Biochemist: The target is a bacterial thioesterase: MNISRFCRRLGITVHAATVTKVVLSAPLVLNINHRETVFGGSASAVAILSAWTLLHLRLDATGLPHRLVIQENTMSYDKPITDDLRAVCMFDEETIWARFITILTRKRMARIHVTAILECDGDIVGRFAGSFVALVRQST

The starting design is a 66-residue minibinder: DNNDEYLLRLEFIFKVDGKEYTKYAVHRITDEDDRSEIVDQELEKIEEEYGDIEPLKVTSKLEYLN

A model of the two together, with the target as the first chain:
């Protein structure tokens, strides 16, 4: 995934980026549709990126050369997004993480499930759930 | 620089005037494709057919081709 190009296209700002929490924002003005809302691919893309970033930070900390892809995801839209959008991904399930790393190390491939929310004006406006696959790459 | 190919299978659930609809799309893609743009393209097609929609859910799945 070309993160730099993606962040520029959507206007993404990082508000928090740790191994337990990632918060990204995207401005309405760069992601607005004709109905003056943030919708569709842009909203889902910010949610995906928040989860991908958290997993990437955790995987980088292991030192494993990796490729991380989203295999399956669902984005649910609860309310129209009429202002700047925030995506919040939180993950602190260390037992799940440890098992994921064990499988990834032994089998060179492992799957992990992650959720995130979309916020706008202090309201939850959407929910994300995704299944990511990590693959151990040969040499870096 | 390995350009693996995937099938991107999309499912859209949305409302028009309170009635719920489901639409599907399938795209052959690589890592160079922007999935968010593909989702937006498909939503534009749905809006052309149905008019104003209330989106409820988008599901995507990747299937390796090689």
């Amino acid at each position: 995934m070309n993160i730099s190009r993606f962040c520029r296209r959507l206007g993404i700002t990082v508000h928090a980026a740790t191994v337990t929490k990632v918060v990204l924002s995207a401005p309405l003005v760069l992601n607005i549709n004709h109905r003056e809302t943030v919708f569709g691919g842009s909203a889902s893309a910010v949610a995906i990126l928040s989860a991908w970033t958290l997993l990437h930070l955790r995987l980088d900390a292991t030192g494993l050369p990796h490729r991380l892809v989203i295999q399956e995801n669902t984005m649910s839209y609860d309310k129209p997004i009429t202002d700047d959008l925030r995506a919040v991904c939180m993950f602190d399930e260390e037992t799940i993480w440890a098992r994921f790393i064990t499988i990834l190390t032994r089998k060179r491939m492992a799957r992990i499930h992650v959720t995130a929310i979309l916020e706008c004006d202090g309201d939850i406006v959407g929910r994300f759930a995704g299944s990511f696959v990590a693959l151990v790459r040969q040499s870096t | 620089d390995n350009n693996d190919e995937y099938l991107l299978r999309l499912e859209f659930i949305f409302k028009v005037d309170g009635k719920e609809y489901t639409k599907y799309a399938v795209h052959r893609i690589t890592d160079e494709d922007d999935r968010s743009e593909i989702v937006d393209q498909e939503l534009e097609k749905i809006e052309e057919e149905y008019g104003d929609i209330e989106p409820l859910k988008v599901t995507s799945k990747l299937e390796y081709l090689n």

How does it sit?

Structural biologist: The structures and binding effects here are all model predictions, not experimental findings. The binder's third strand pairs with the target's strand from Q71 to Y77 through backbone hydrogen bonds. Its helix lies across target F39, G40 and G41, and its acidic side chains meet target R9, R35 and R67. This design is our first reference.

Biochemist: Binder loop residue P55 rests on target F39. Does P55M weaken or strengthen binding?

Structural biologist: Neither; predicted binding is steady, so P55 stays. Methionine lies against target Y77 instead, perhaps trading one aromatic contact for another.

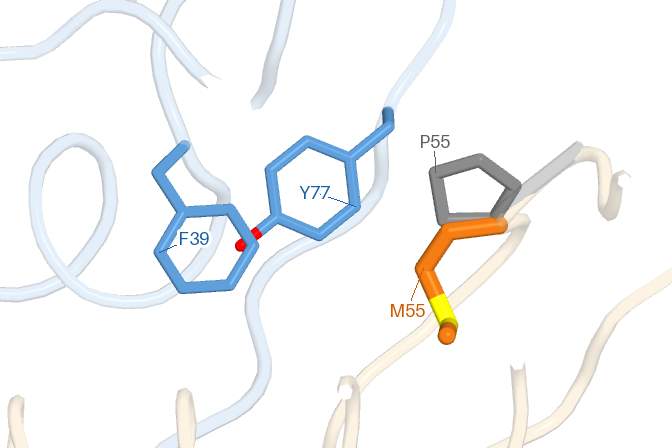
P55M beside target F39 and Y77, with the old side chain gray, the new one orange and target residues blue. Dashes in these pictures mark polar contacts in a single prediction; a bond that most other predictions lack is treated as absent in the text.

Biochemist: On the helix, E47 forms a salt bridge with target R35. Is E47A expected to enhance or reduce affinity?

Structural biologist: It is expected to do neither, and E47 stays. Alanine makes no lasting contact, suggesting the bridge is dispensable here.

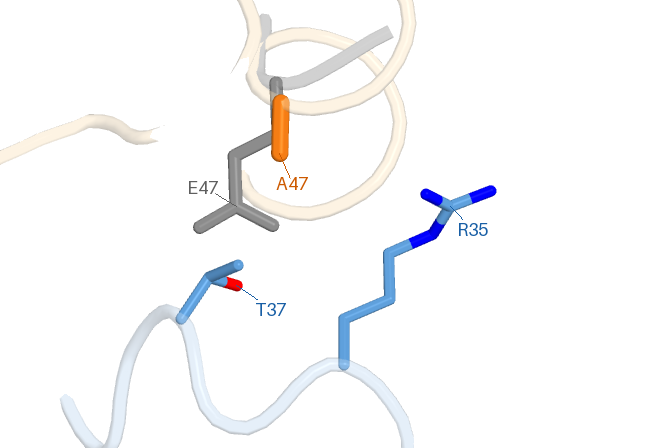
E47A near target R35 and T37.

Biochemist: Helix residue D40 hydrogen-bonds to the backbone of target G41. Could D40L weaken the interaction?

Structural biologist: Yes, it is predicted to. Leucine touches that glycine but cannot hydrogen-bond through its side chain, a plausible cost. Two polar links to target R9 also disappear.

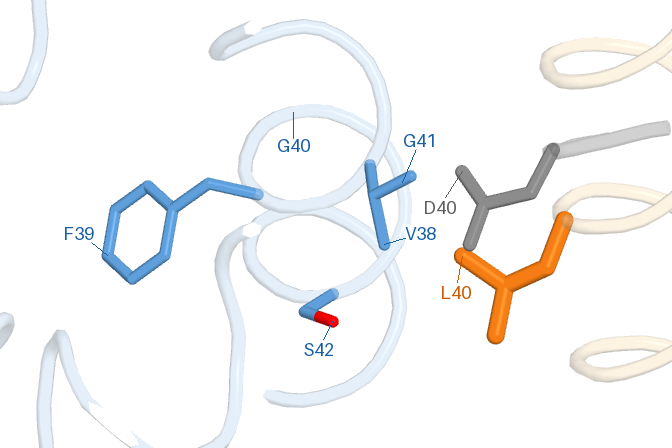
D40L beside target F39, G40 and G41.

Biochemist: On the helix, S36 hydrogen-bonds to target R9 and touches target G41, while L43 covers target F39 and G40. Strand residue L62 pairs with and leans on target Q71. Do S36N, L43H and L62T weaken or strengthen binding?

Structural biologist: They weaken predicted binding. N36 touches target G41 and A45 without the hydrogen bond, H43 only grazes target G40, and T62 keeps just the backbone pairing. Lost nonpolar contact may matter, but no single edit can be blamed.

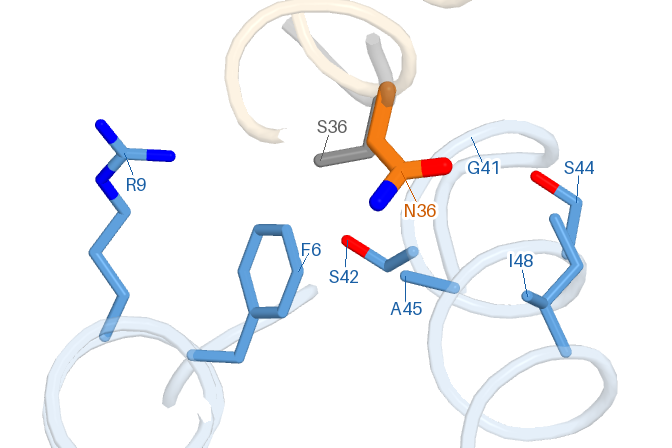
S36N among target R9, G41 and A45.

Biochemist: On the strand, K57 touches target T74, and S60 hydrogen-bonds to target N73. Are K57L and S60K, together with S36Y on the helix, expected to enhance or reduce affinity?

Structural biologist: They are expected to reduce it greatly. No reliable binding arrangement emerges, so contacts cannot explain why.

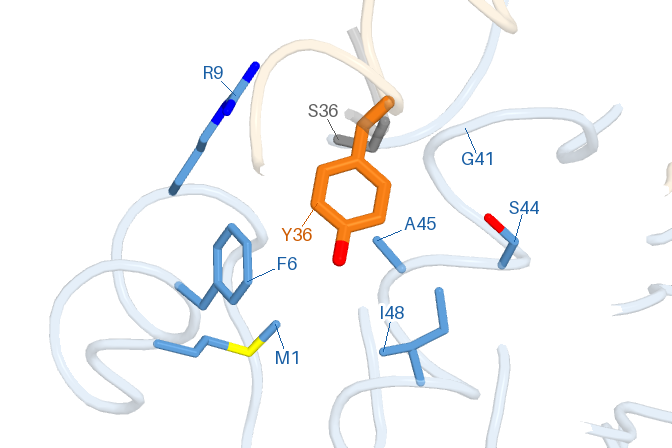
S36Y near target F6, R9 and G41.

Biochemist: The binder's own R35, on the helix, hydrogen-bonds to the backbone of target I70. Could R35P weaken the interaction?

Structural biologist: Unlikely; it is predicted to stay similar, and the reference stands. Proline has no stable target contact, so that bond seems to add little.

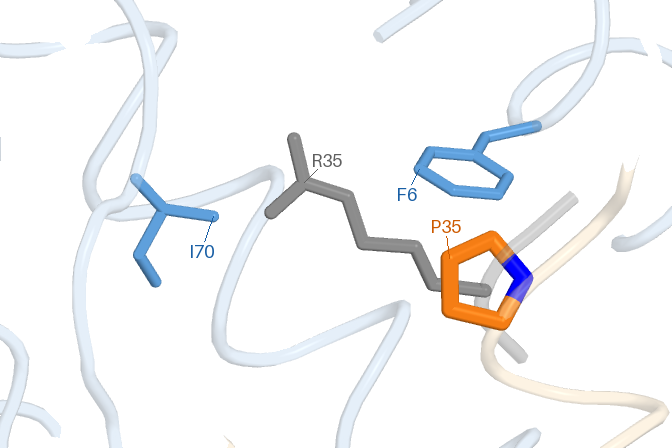
Binder R35P near target F6 and I70.

Biochemist: S60 has both backbone pairing and a further hydrogen bond with target N73. Does S60Q weaken or strengthen binding?

Structural biologist: It strengthens predicted binding, and this design becomes the reference. Glutamine keeps the pairing, rests against target N73 and hydrogen-bonds to target S44, probably thanks to its longer reach. Binder D40 also gains contacts along target F39 to G41.

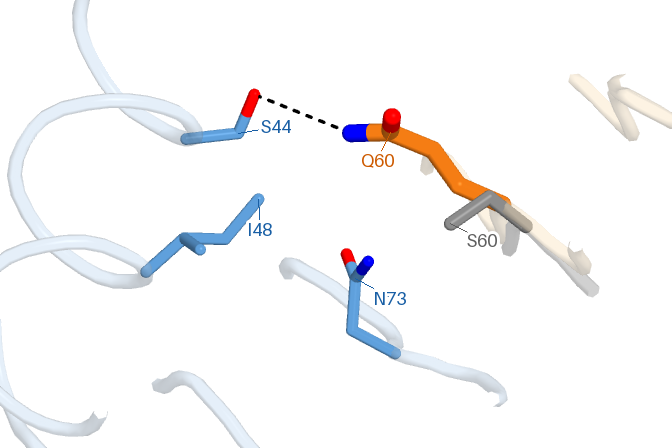
S60Q beside target S44 and N73.

Biochemist: Is Q60R, replacing that link to target S44, expected to enhance or reduce affinity?

Structural biologist: It is expected to reduce it sharply. Arginine keeps the contacts with target N73 but loses the bond to target S44. The site may suit a neutral amide better than a bulky positive group.

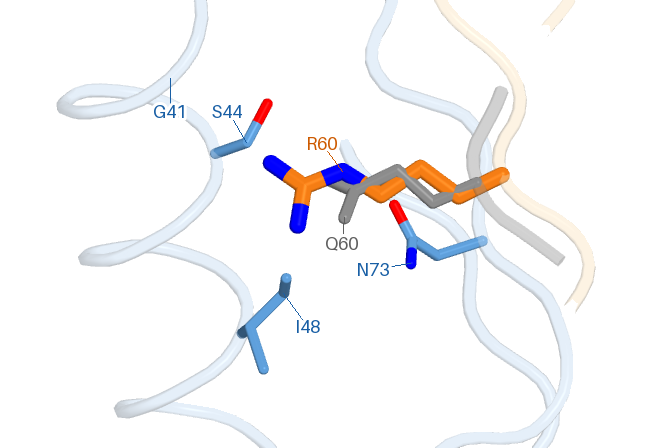
Q60R among target S44, I48 and N73.

Biochemist: Loop residue D4 now has no stable contact, helix residue E37 touches and salt-bridges target R9, and L62 touches target I70 while pairing with target Q71. Could D4N, E37L and L62Y weaken the interaction?

Structural biologist: Unlikely; they are predicted to strengthen it, and all three enter the reference. N4 brushes target M1 and R67, and L37 leans on target R9. Y62 keeps the pairing, spreads over target I70 to E72 and hydrogen-bonds to target N73. Its ring and hydroxyl offer a plausible reason, though its contribution is not isolated.

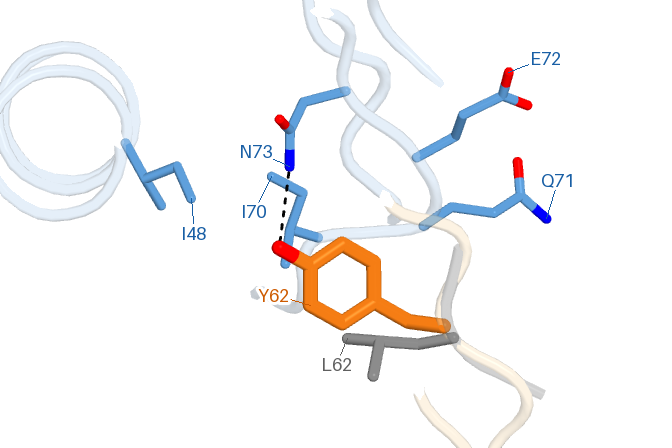
L62Y alongside target I70 to N73.

Biochemist: With L37 leaning on target R9, does L37I weaken or strengthen binding?

Structural biologist: It strengthens predicted binding and joins the reference. Isoleucine hardly reaches that arginine, while binder D33 gains a backbone hydrogen bond to it and binder D34 loses its salt bridge. These contacts do not clearly explain the gain.

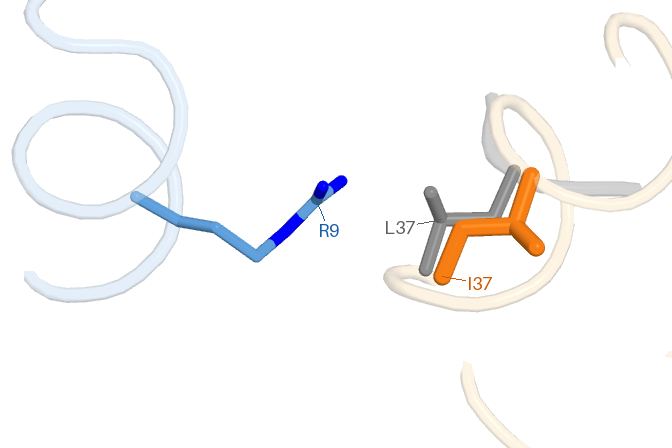
L37I beside target R9.

Biochemist: Helix residue E48 has no stable target contact, L56 pairs with and rests on target Y77, and K57 touches target T74. Are E48K, L56K and K57E expected to enhance or reduce affinity?

Structural biologist: They are expected to reduce it. K48 stays unengaged, E57 still touches target T74, and K56 retains only backbone pairing. Lost packing on target Y77 may contribute.

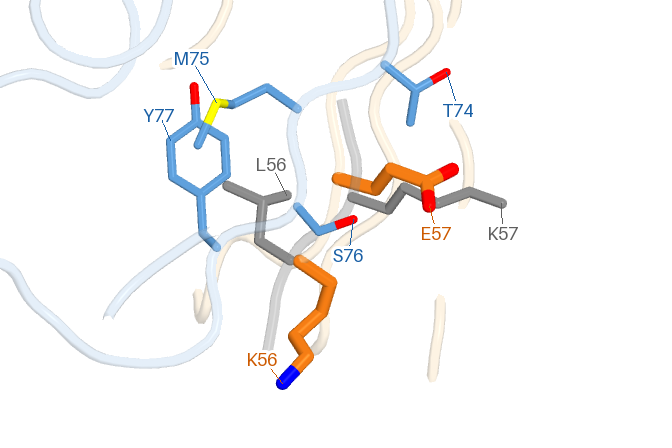
L56K and K57E opposite target T74 to Y77.

Biochemist: Strand residue V58 pairs with target M75 and touches target Y77. Could V58E weaken the interaction?

Structural biologist: Unlikely; modelled binding is similar, and V58 stays. Glutamate shifts its packing to target M75, and the intact backbone pairing may explain the tolerance.

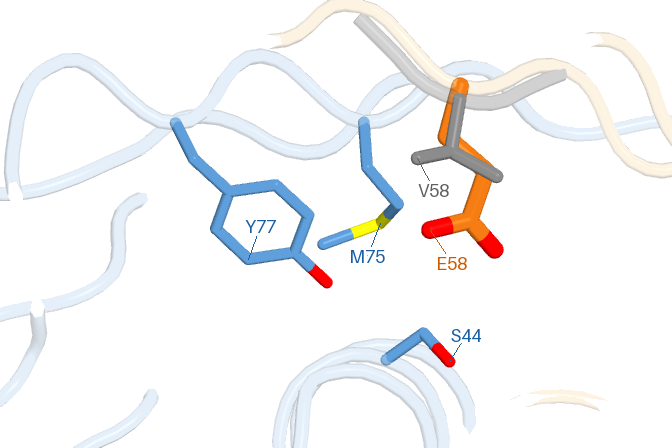
V58E near target M75 and Y77.

Biochemist: Does K57E alone, at the contact with target T74, weaken or strengthen binding?

Structural biologist: It weakens predicted binding. That contact survives, but binder E54 loses its hold on target R35 and K79. Reversing the charge may disturb the neighboring loop.

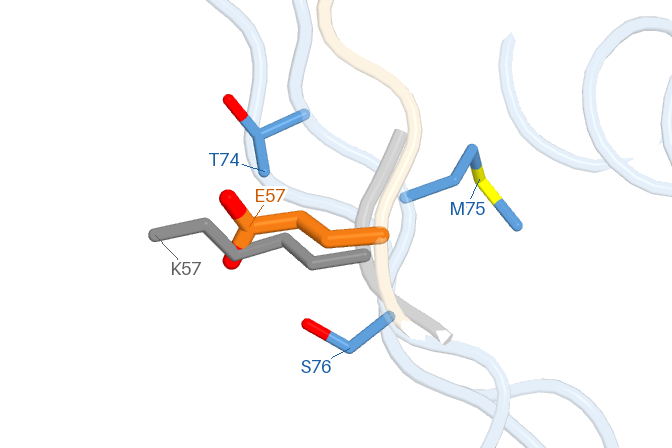
K57E opposite target T74 to S76.

Biochemist: Binder D1 has no stable contact, D40 touches target F39 and hydrogen-bonds to target G41, and loop residue E54 meets target R35, K79 and P80. Are D1Y, D40Y and E54I expected to enhance or reduce affinity?

Structural biologist: They are expected to reduce it greatly. The binder shifts, Y40 lies on target G41 and S42, and Y1 and I54 hold no target residue. Losing both a hydrogen bond and a salt bridge may be responsible.

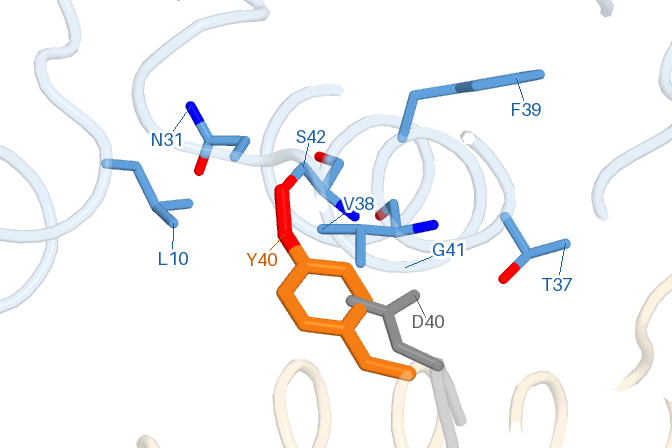
D40Y beside target F39, G41 and S42.

Biochemist: E48 has no lasting partner on the target. Could E48K alone weaken the interaction?

Structural biologist: Yes, it is predicted to. Lysine has none either, but binder D40 and L43 lose packing on the target's glycines. The cause seems indirect, perhaps a poorer charge match with the target's arginines.

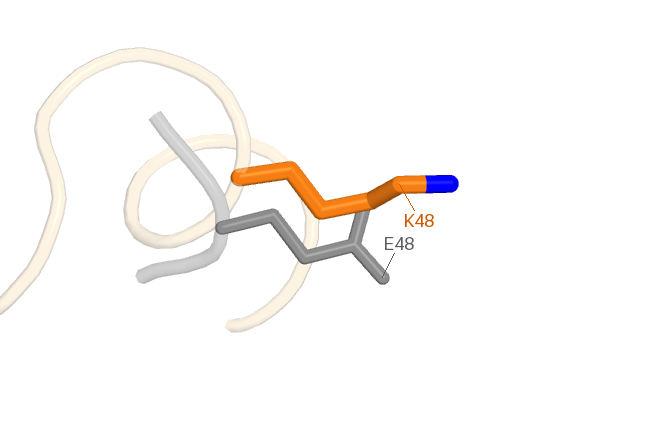
E48K, with the old binder laid onto the new pose and no target residue close enough to draw.

Biochemist: L56 rests on target Y77. Does L56M weaken or strengthen binding?

Structural biologist: It weakens predicted binding. Like lysine, methionine keeps the backbone pairing but loses the packing, suggesting that leucine's branched shape matters.

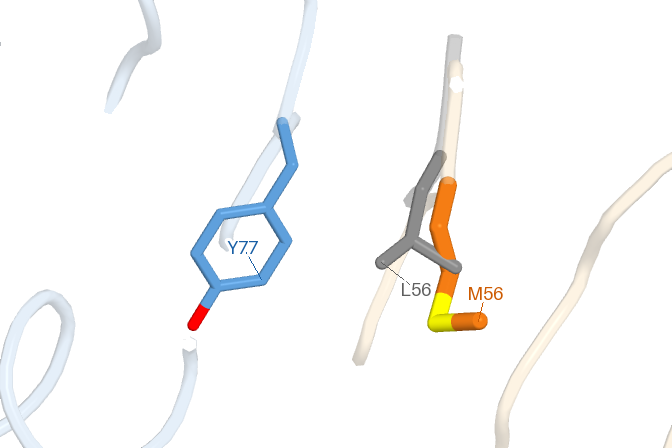
L56M beside target Y77.

Biochemist: Binder D1 is unengaged, helix residue D33 salt-bridges target R5 and R9, and strand residue Y64 lies on target V69 and I70. Are D1Q, D33E and Y64L expected to enhance or reduce affinity?

Structural biologist: They are expected to reduce it severely. None of the new residues keeps a target contact. Two anchors seem to go at once, and their shares cannot be separated.

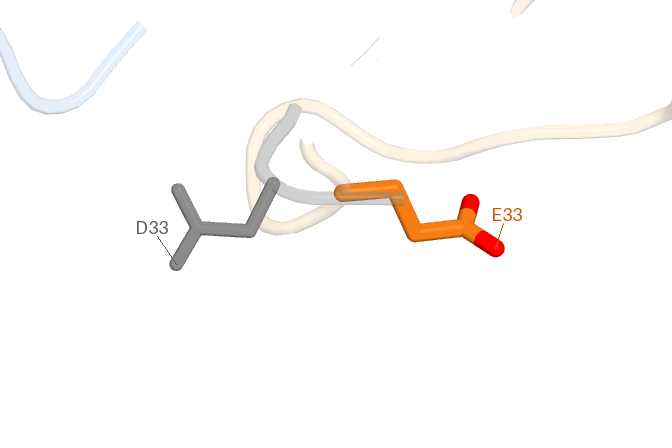
D33E, with the old binder laid onto the new pose and no target residue near enough to show.

Biochemist: Loop residue D31 now salt-bridges target R5. Could D31F weaken the interaction?

Structural biologist: Yes, a large loss is predicted. Phenylalanine cannot supply the charge, which may be the reason, but the binder's placement is too uncertain to describe contacts.

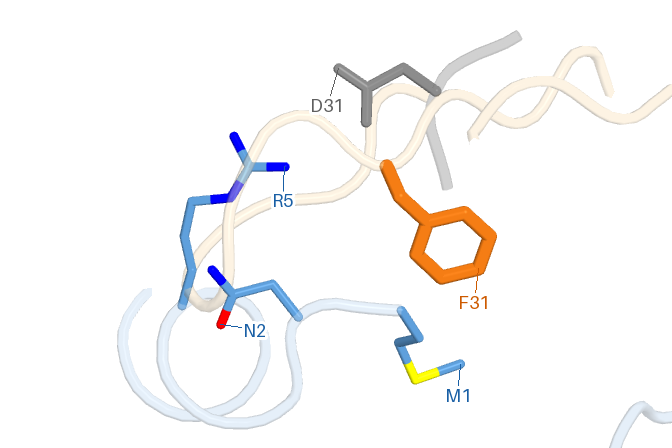
D31F laid onto the earlier design's pose, near target M1, N2 and R5.

Biochemist: Besides packing, Y64 hydrogen-bonds to the backbone of target I70. Does Y64F weaken or strengthen binding?

Structural biologist: It weakens predicted binding. Phenylalanine, like leucine, loses both bond and packing, so the hydroxyl probably holds the ring in place.

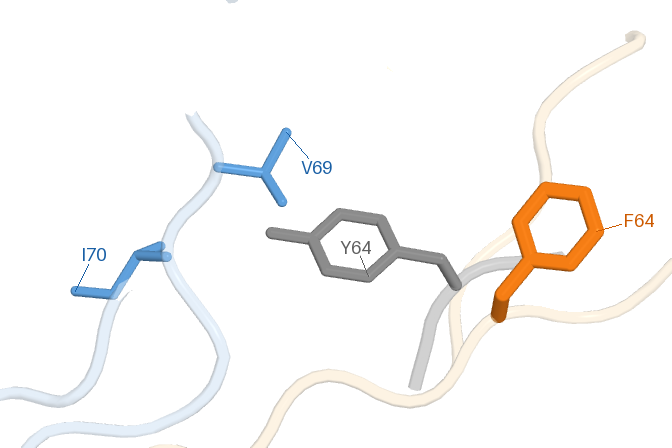
Y64F near target V69 and I70.

Biochemist: Which design is best overall?

Structural biologist: The reference carrying D4N, E37I, S60Q and L62Y, which has a confidently modelled interface and is predicted to bind far better than the start: DNNNEYLLRLEFIFKVDGKEYTKYAVHRITDEDDRSIIVDQELEKIEEEYGDIEPLKVTQKYEYLN

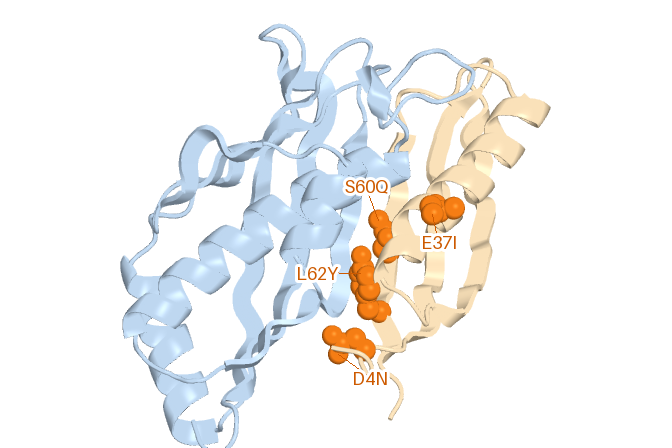
The final complex, with the target pale blue, the binder pale orange and side chains that differ from the start as orange spheres.

Biochemist: What does this target want from a binder?

Structural biologist: The predictions favor a paired strand whose side chains add their own grip: leucine at 56 against target Y77, glutamine at 60 reaching target S44, and tyrosine at 64 bonding to target I70. Tyrosine also looks suitable at 62, though that evidence comes from combined edits. Elsewhere they favor isoleucine at 37 and short acidic side chains: D31 and probably D33 facing the target's arginines, and D40 at the backbone of target G41.

They tolerate the edits tried at binder positions 35, 47, 55 and 58. They disfavor arginine at 60, charge reversal at 48 or 57, hydrophobic replacements at 31 or 40, and even mild edits that cost position 56 its branching or position 64 its hydroxyl.